Side-chain replacements in a minibinder against a PPOX class F420-dependent oxidoreductase

The target was a PPOX class F420-dependent oxidoreductase from the Terrabacteria group.

Target sequence: MINLKQFEKQQYMSVETYRKTGEAVRTPVWFIESNGEFLFNTEETSAKVKRIRRNPAVKIAPCDMRGELKGEFISGTARFLSPEETASAKKIYANKYGLMGKLFELMGNSRKSARVFLSVKPDEGIG

Starting binder sequence: SVEEFKSVLREIALENPNSEIFEAYLREGPEGLKDFFRRLARIPNGMGEDDEDDLDEEEREELEDEIERNASIAEDVFEEIEDEVLAKRAAQ

Predicted starting complex, target first:
Amino acid sequence: MINLKQFEKQQYMSVETYRKTGEAVRTPVWFIESNGEFLFNTEETSAKVKRIRRNPAVKIAPCDMRGELKGEFISGTARFLSPEETASAKKIYANKYGLMGKLFELMGNSRKSARVFLSVKPDEGIG
Amino acid sequence: SVEEFKSVLREIALENPNSEIFEAYLREGPEGLKDFFRRLARIPNGMGEDDEDDLDEEEREELEDEIERNASIAEDVFEEIEDEVLAKRAAQ
Repeated sequence: MINLKQFEKQQYMSVETYRKTGEAVRTPVWFIESNGEFLFNTEETSAKVKRIRRNPAVKIAPCDMRGELKGEFISGTARFLSPEETASAKKIYANKYGLMGKLFELMGNSRKSARVFLSVKPDEGIG
Repeated sequence: SVEEFKSVLREIALENPNSEIFEAYLREGPEGLKDFFRRLARIPNGMGEDDEDDLDEEEREELEDEIERNASIAEDVFEEIEDEVLAKRAAQ
């Protein structure tokens, strides 16, 4: 049984993606839960996005701000959100991260790139 | 703007007197604030160790300058309101 409850009341999750060699790379991200899926956003040009485009099979686990795990990894499949899904996700993100999200937006903008939203659908219990 | 940035910092600290950012200020001063902003810049962007290696020298310098500026502003703001925030912590 996959314990999806471990993500409740958590601010960060580690997303494990894979290099061409198969080597795992873990990256902490902010996330929201929506309809049994776990959504995050990142820069479109990030290495994480390149790895996901090549291999959408990922693992996720709750973690702290430093990436130290607070639970166990579960397997999932990543996909990119449609524009409509992105708009909905942004509203939920704003509610969950509130002032910290606003602080991030105000920190500086010297070289921001376009952002994309992704969904991780757990491989068990969905479908 | 800088004024909006200061306003959000005040709001975070006064509405959340046990916030991670204010605690970093109390515990470690400017170094704690730099560490906090460094981590915050990485997490919302989803940058892992691998992504940091992709930054060129100019990009790394810009990021460090941003962190130092934000930490300096936050230190000044928190020094100004420290007594008020601490009073709110005591009332909880």

All structures and binding effects described here are model predictions, and experiments might show something different.

The first candidate combined Val8Ile, Phe36Leu and Arg39Tyr in the binder, and predicted binding was reduced relative to the starting design. In the binder's first helix, Val8 had rested against target Lys102, Leu103 and Leu106. In the third, Phe36 had touched target Met65 and Met100, and Arg39 target Met65 and Arg66. The new complex could not be modelled reliably, so the cause was unclear.

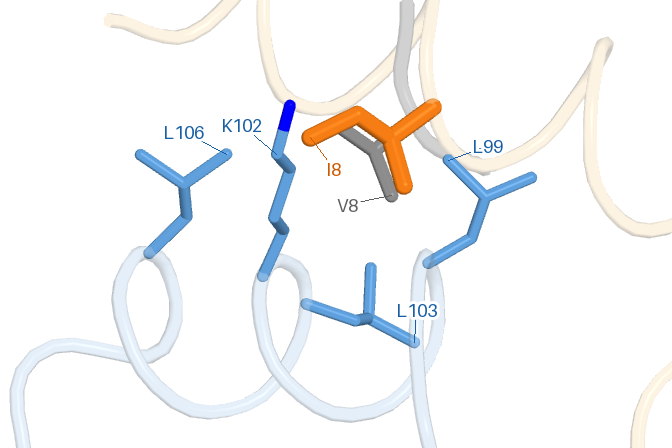
Val8Ile near target Lys102, Leu103 and Leu106, with the old side chain gray, the new one orange and target residues blue. The close-ups each come from a single predicted structure, whose polar contacts are dashed; the text goes by what most predictions agree on, which may be fewer bonds.

Ser1Leu with Glu66Val left predicted binding essentially unchanged. Either residue at the binder's N-terminus only grazed target Leu106. In the fifth helix, Glu66 had packed against target Met107, whereas valine merely brushed it and the following loop. The added hydrophobic groups apparently found little to cover, and the starting design was retained.

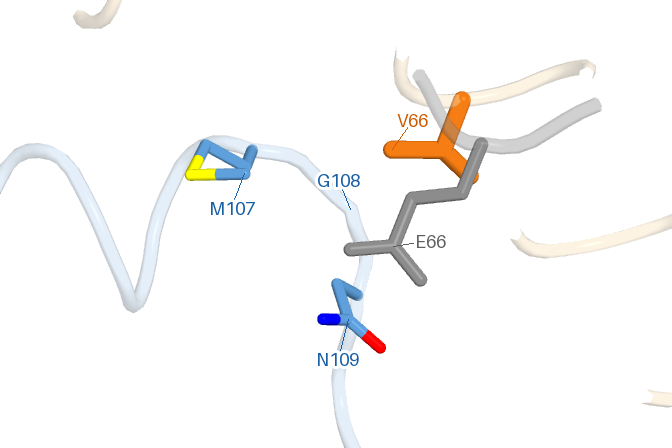
Glu66Val beside target Met107, Gly108 and Asn109.

With Ser1Met, Val8Glu and Asn45Gln, the modelled interaction became much weaker. Binder Asn45, at the end of the third helix, had hydrogen-bonded to target Arg115 and, through a backbone contact, to Thr42. No dependable pose emerged. A carboxylate beside the target's leucines or a longer amide at position 45 might each have been unfavorable.

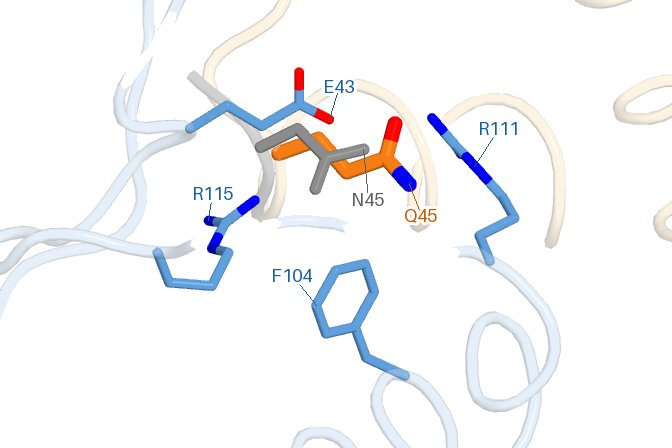
Asn45Gln with target Glu43, Phe104, Arg111 and Arg115.

Predicted binding also fell sharply for Ile12Ser, Asn45Ser and Gly46Tyr. Binder Ile12 had covered target Leu99 and Leu103, and the loop residue Gly46 had made a backbone hydrogen bond to target Lys48. The binder's placement was now uncertain, although lost hydrophobic surface and a crowded loop were plausible causes.

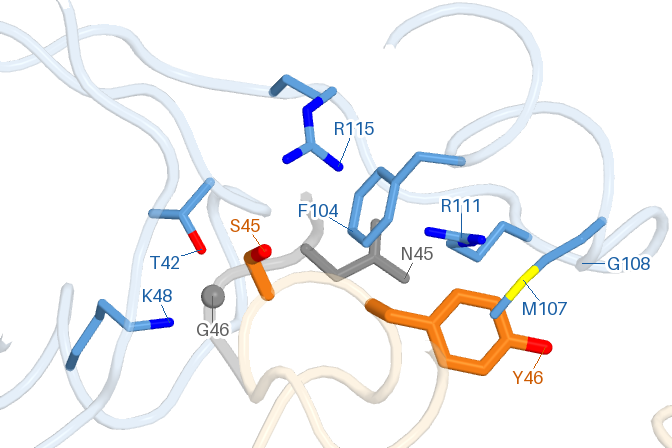
Asn45Ser and Gly46Tyr among target residues including Thr42, Lys48 and Arg115.

The single replacement Gly48Asp improved predicted binding. In the loop before the binder's fourth helix, glycine had hardly reached target Thr27. Aspartate lay against target Val25 and Thr27, hydrogen-bonded to the threonine and formed a salt bridge with target Arg51. Binder Glu49 also paired with target Arg19, and binder Leu40 reached target Leu103. An acid evidently suited this basic patch, and the candidate became the best design so far.

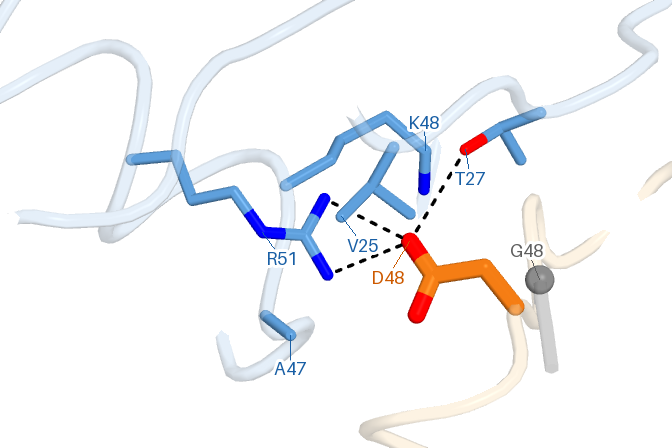
Gly48Asp with target Val25, Thr27 and Arg51.

Adding Glu4Arg, Phe36Leu and Asp48Asn to that design greatly weakened the modelled interaction. Arg4 still touched target Leu106, but the smaller Leu36 lost target Met65 and Met100. Neutral Asn48 kept only its packing against target Thr27, without the hydrogen bond or salt bridge. This was consistent with a need for charge at position 48, although the replacements were not separated.

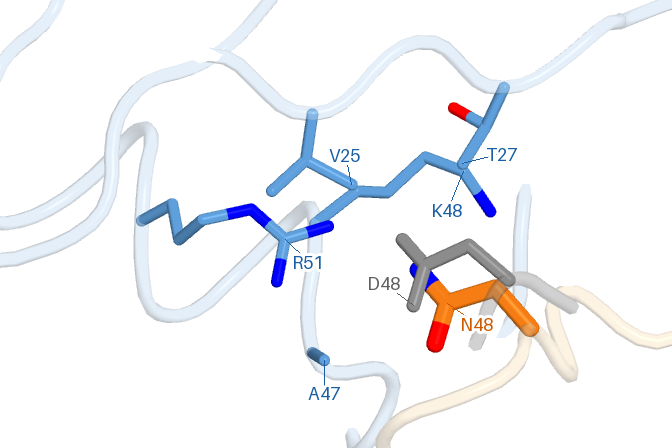
Asp48Asn with target Val25, Thr27 and Arg51.

Ser1Glu and Leu9Lys together reduced predicted binding substantially. Glu1 had no stable partner, while Lys9, in the first helix, lay against target Leu103 as leucine had. Nearby, binder Phe5 lost target Leu103 and Met107. A charge in this hydrophobic cluster probably disturbed its packing.

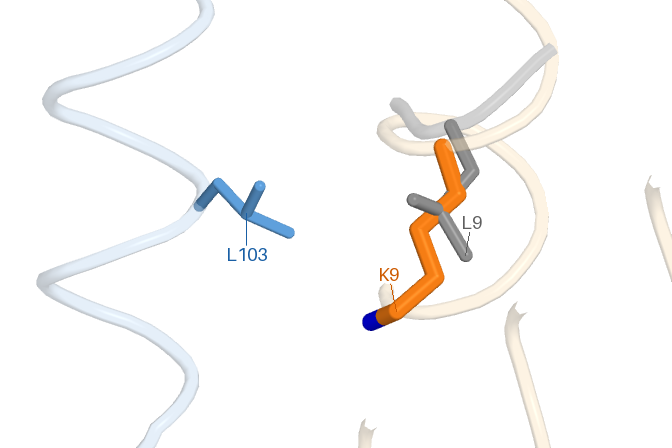
Leu9Lys beside target Leu103.

A candidate carrying Gly46Asn, Asp50Glu and Asp51Tyr gave a much weaker modelled interaction. Asn46 packed on target Lys48 but lacked the earlier backbone hydrogen bond. In the fourth helix, Glu50 preserved the salt bridges to target Arg19 and Arg51, whereas Tyr51 left target Ser46 and Ala47 for Arg111. The larger side chains may have fitted this segment poorly.

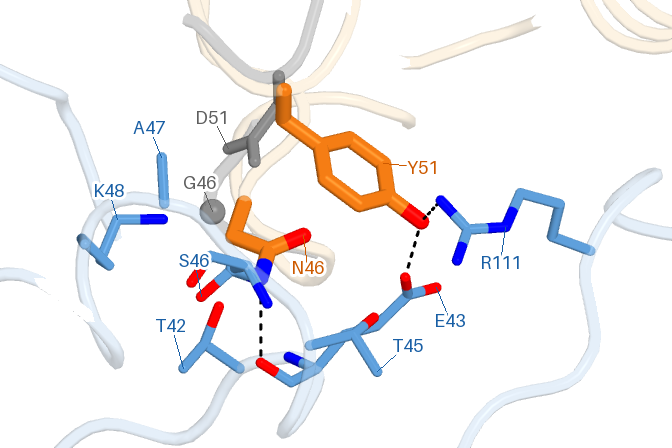
Gly46Asn and Asp51Tyr among target residues including Ala47, Lys48 and Arg111.

Predicted binding improved with Val8Thr and Pro44Gly. Thr8 kept target Lys102 and Leu103 but released Leu106. Late in the third helix, Gly44 retained the backbone hydrogen bond to target Arg115 while giving up proline's contacts with target Trp30 and Phe104. Binder Leu40 now reached Phe104, perhaps because room had opened, though binder Asn45 lost its bond to Arg115. The contacts did not clearly explain the gain. Both replacements were carried forward.

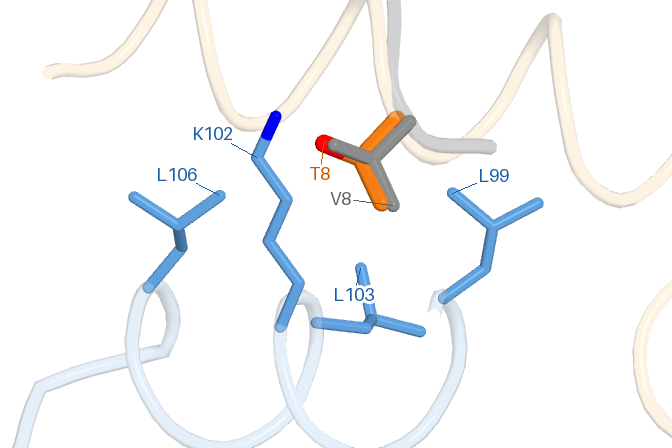
Val8Thr with target Leu99, Lys102, Leu103 and Leu106.

Glu49Lys made little difference to predicted binding and was not kept. The salt bridge from the binder's fourth helix position 49 to target Arg19 disappeared, and lysine found no lasting partner. That pairing seemed dispensable, possibly because binder Asp50 also engaged Arg19.

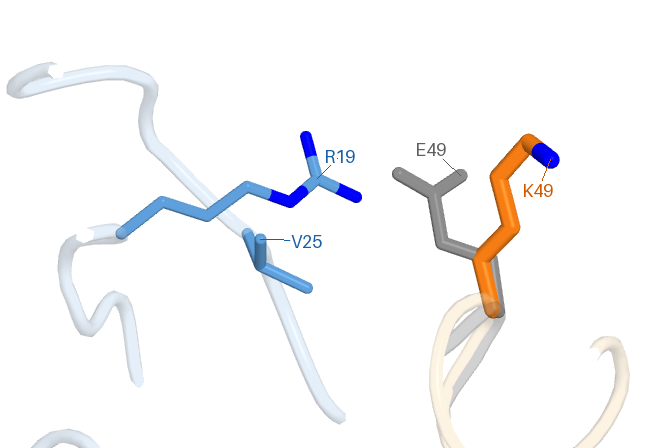
Glu49Lys near target Arg19 and Val25.

The modelled interaction grew stronger with Phe5Leu, Arg39Asp and Gly46Ala. Leu5 kept only target Leu106, losing Leu103 and Met107. Asp39 replaced a like-charge encounter with target Arg66 by a salt bridge. Ala46 preserved the backbone bond to target Lys48 and added packing against target Thr42, while binder Asp51 regained a salt bridge to Lys48. Charge matching and a snugger loop were both plausible contributors, and this became the best design so far.

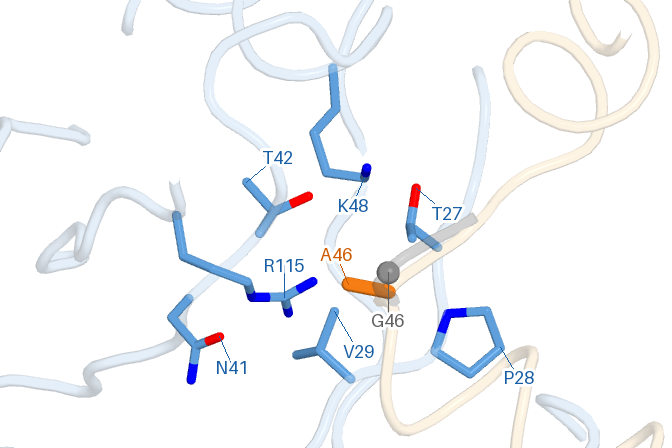
Gly46Ala among target residues including Thr42 and Lys48.

For Glu4Ala with Ile43Val, predicted binding stayed about the same, and neither was adopted. Ala4 still touched target Leu106. In the third helix, Val43 met the same target residues as isoleucine (Tyr12, Pro28, Val29, Trp30 and Met65), suggesting that either branched side chain filled this site adequately.

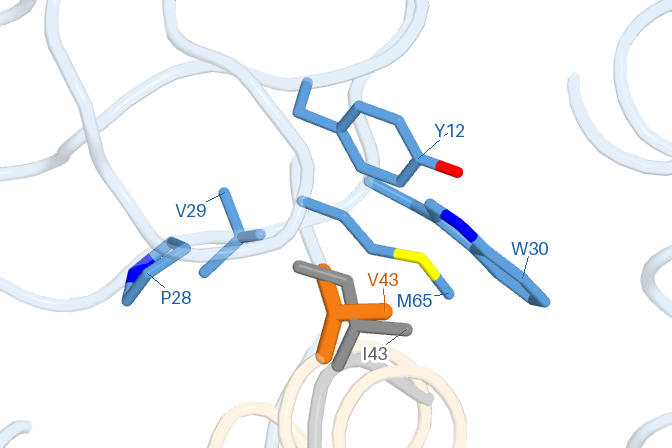
Ile43Val with target Tyr12, Pro28, Val29, Trp30 and Met65.

Pairing Glu4Ala with Leu40Met likewise left predicted binding unchanged. Methionine reproduced leucine's contacts with target Trp30, Met65, Met100, Leu103, Phe104 and Met107. This broad hydrophobic site appeared to accept either shape, and leucine was retained.

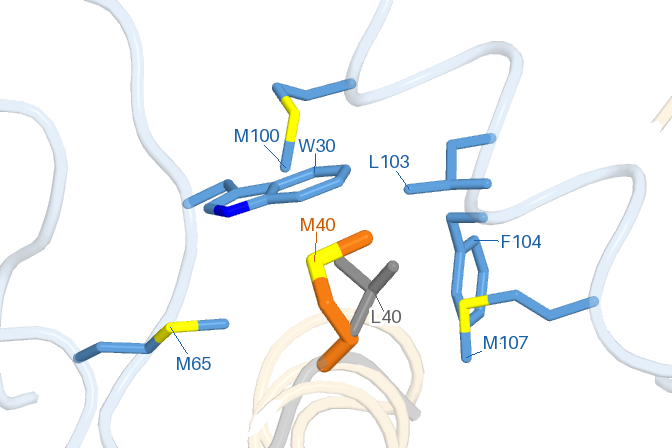
Leu40Met among target Trp30, Met65, Met100, Leu103, Phe104 and Met107.

Glu4Ala with Ile67Val had no clear effect on the modelled interaction and was set aside. Position 67, in the binder's fifth helix, made no consistent target contact with either side chain, and alanine at position 4 again sufficed to touch target Leu106.

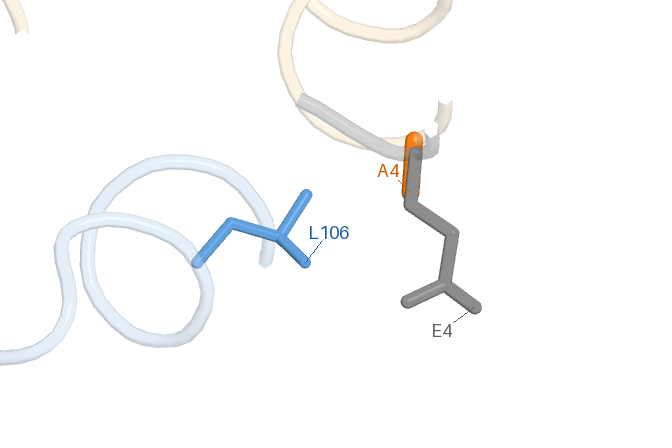
Glu4Ala beside target Leu106.

Asp35Ile, Ala46Lys and Asp50Asn caused a large reduction in predicted binding. The binder shifted, and Ile35, in the third helix, lost a marginal contact with target Arg66. Lys46 exchanged target Thr42 and Lys48 for Pro28, and Asn50 traded its salt bridges to target Arg19 and Arg51 for a hydrogen bond to target Glu43. Making this segment more positive probably worked against the basic surface it had faced.

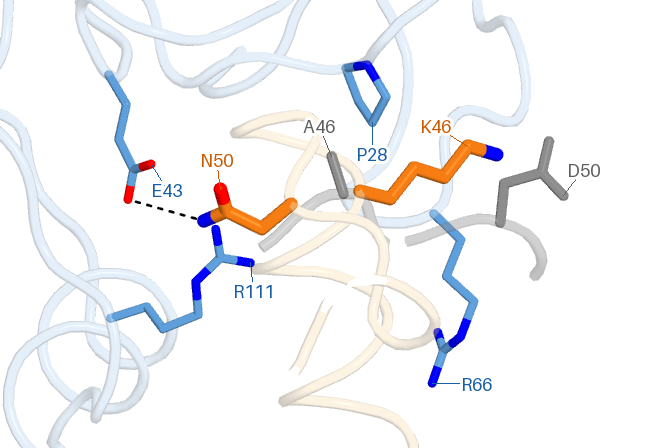
Ala46Lys and Asp50Asn with target Pro28, Glu43, Arg66 and Arg111, the old binder overlaid on the new pose.

The modelled interaction was far weaker with Asp35Gln, Asp51Ser and Asn70Tyr. Gln35 remained at the fringe of target Arg66, and Tyr70, in the fifth helix, kept asparagine's packing and hydrogen bond with target Met107. Ser51, however, lost the bond to the backbone of target Ala47 and the salt bridge to target Lys48, and binder Ala46 lost its contacts too. Removing the acid was the likeliest cause, though it was not tested alone.

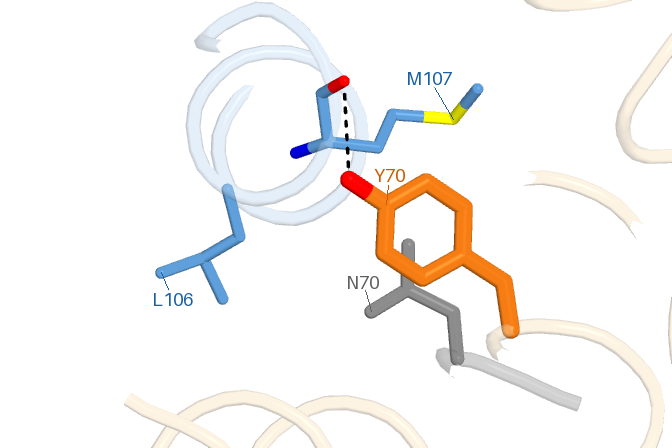
Asn70Tyr beside target Leu106 and Met107.

Gly44Arg with Asn70Tyr strongly reduced predicted binding. Binder Gly44 had approached target Arg115 through a backbone hydrogen bond, and binder Asn70 had engaged target Met107. No trustworthy pose was obtained. A long, positive side chain may have been unwelcome near Arg115, but the tyrosine could also have contributed.

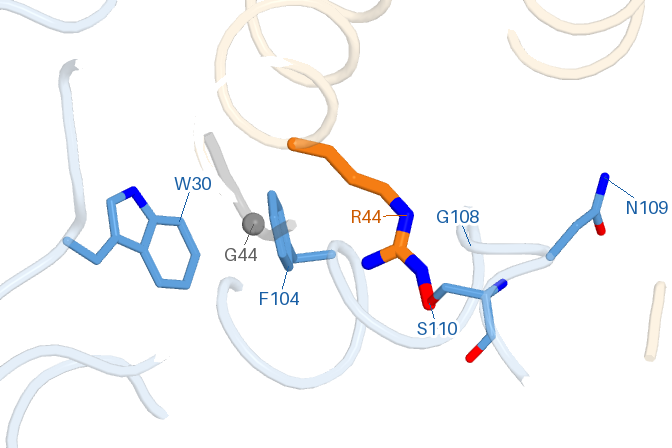
Gly44Arg among target residues including Trp30, Phe104 and Asn109.

The best design overall carried Phe5Leu, Val8Thr, Arg39Asp, Pro44Gly, Gly46Ala and Gly48Asp. Its interface was modelled with confidence, and its predicted binding was much improved over the start.

Final binder sequence: SVEELKSTLREIALENPNSEIFEAYLREGPEGLKDFFRDLARIGNAMDEDDEDDLDEEEREELEDEIERNASIAEDVFEEIEDEVLAKRAAQ

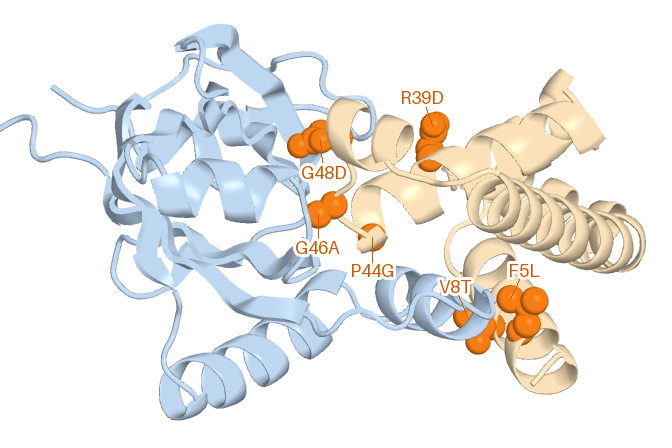
The whole final complex, with the target pale blue, the binder pale orange and side chains that differ from the start as orange spheres.

Overall, the predictions favored hydrophobic residues at binder positions 9, 12, 36, 37, 40 and 43, covering the target helix from Leu99 to Met107 and the surface around Trp30. Leucine or methionine served at 40, and isoleucine or valine at 43. They also favored acids facing the target's basic residues: binder Asp48 against Arg51, which had the most direct support, Asp50 against Arg19 and Arg51, Asp51 against Lys48, and Asp39 against Arg66. Small residues at binder positions 44 and 46, with Asn45 between them, suited the close backbone approach to the target, while position 49 tolerated a charge reversal. The features to avoid, all inferred from combined replacements, were charges at binder positions 8 and 9, smaller side chains at 12 and 36, bulky or positive ones at 44 and 46, and loss of the acids at 48, 50 and 51.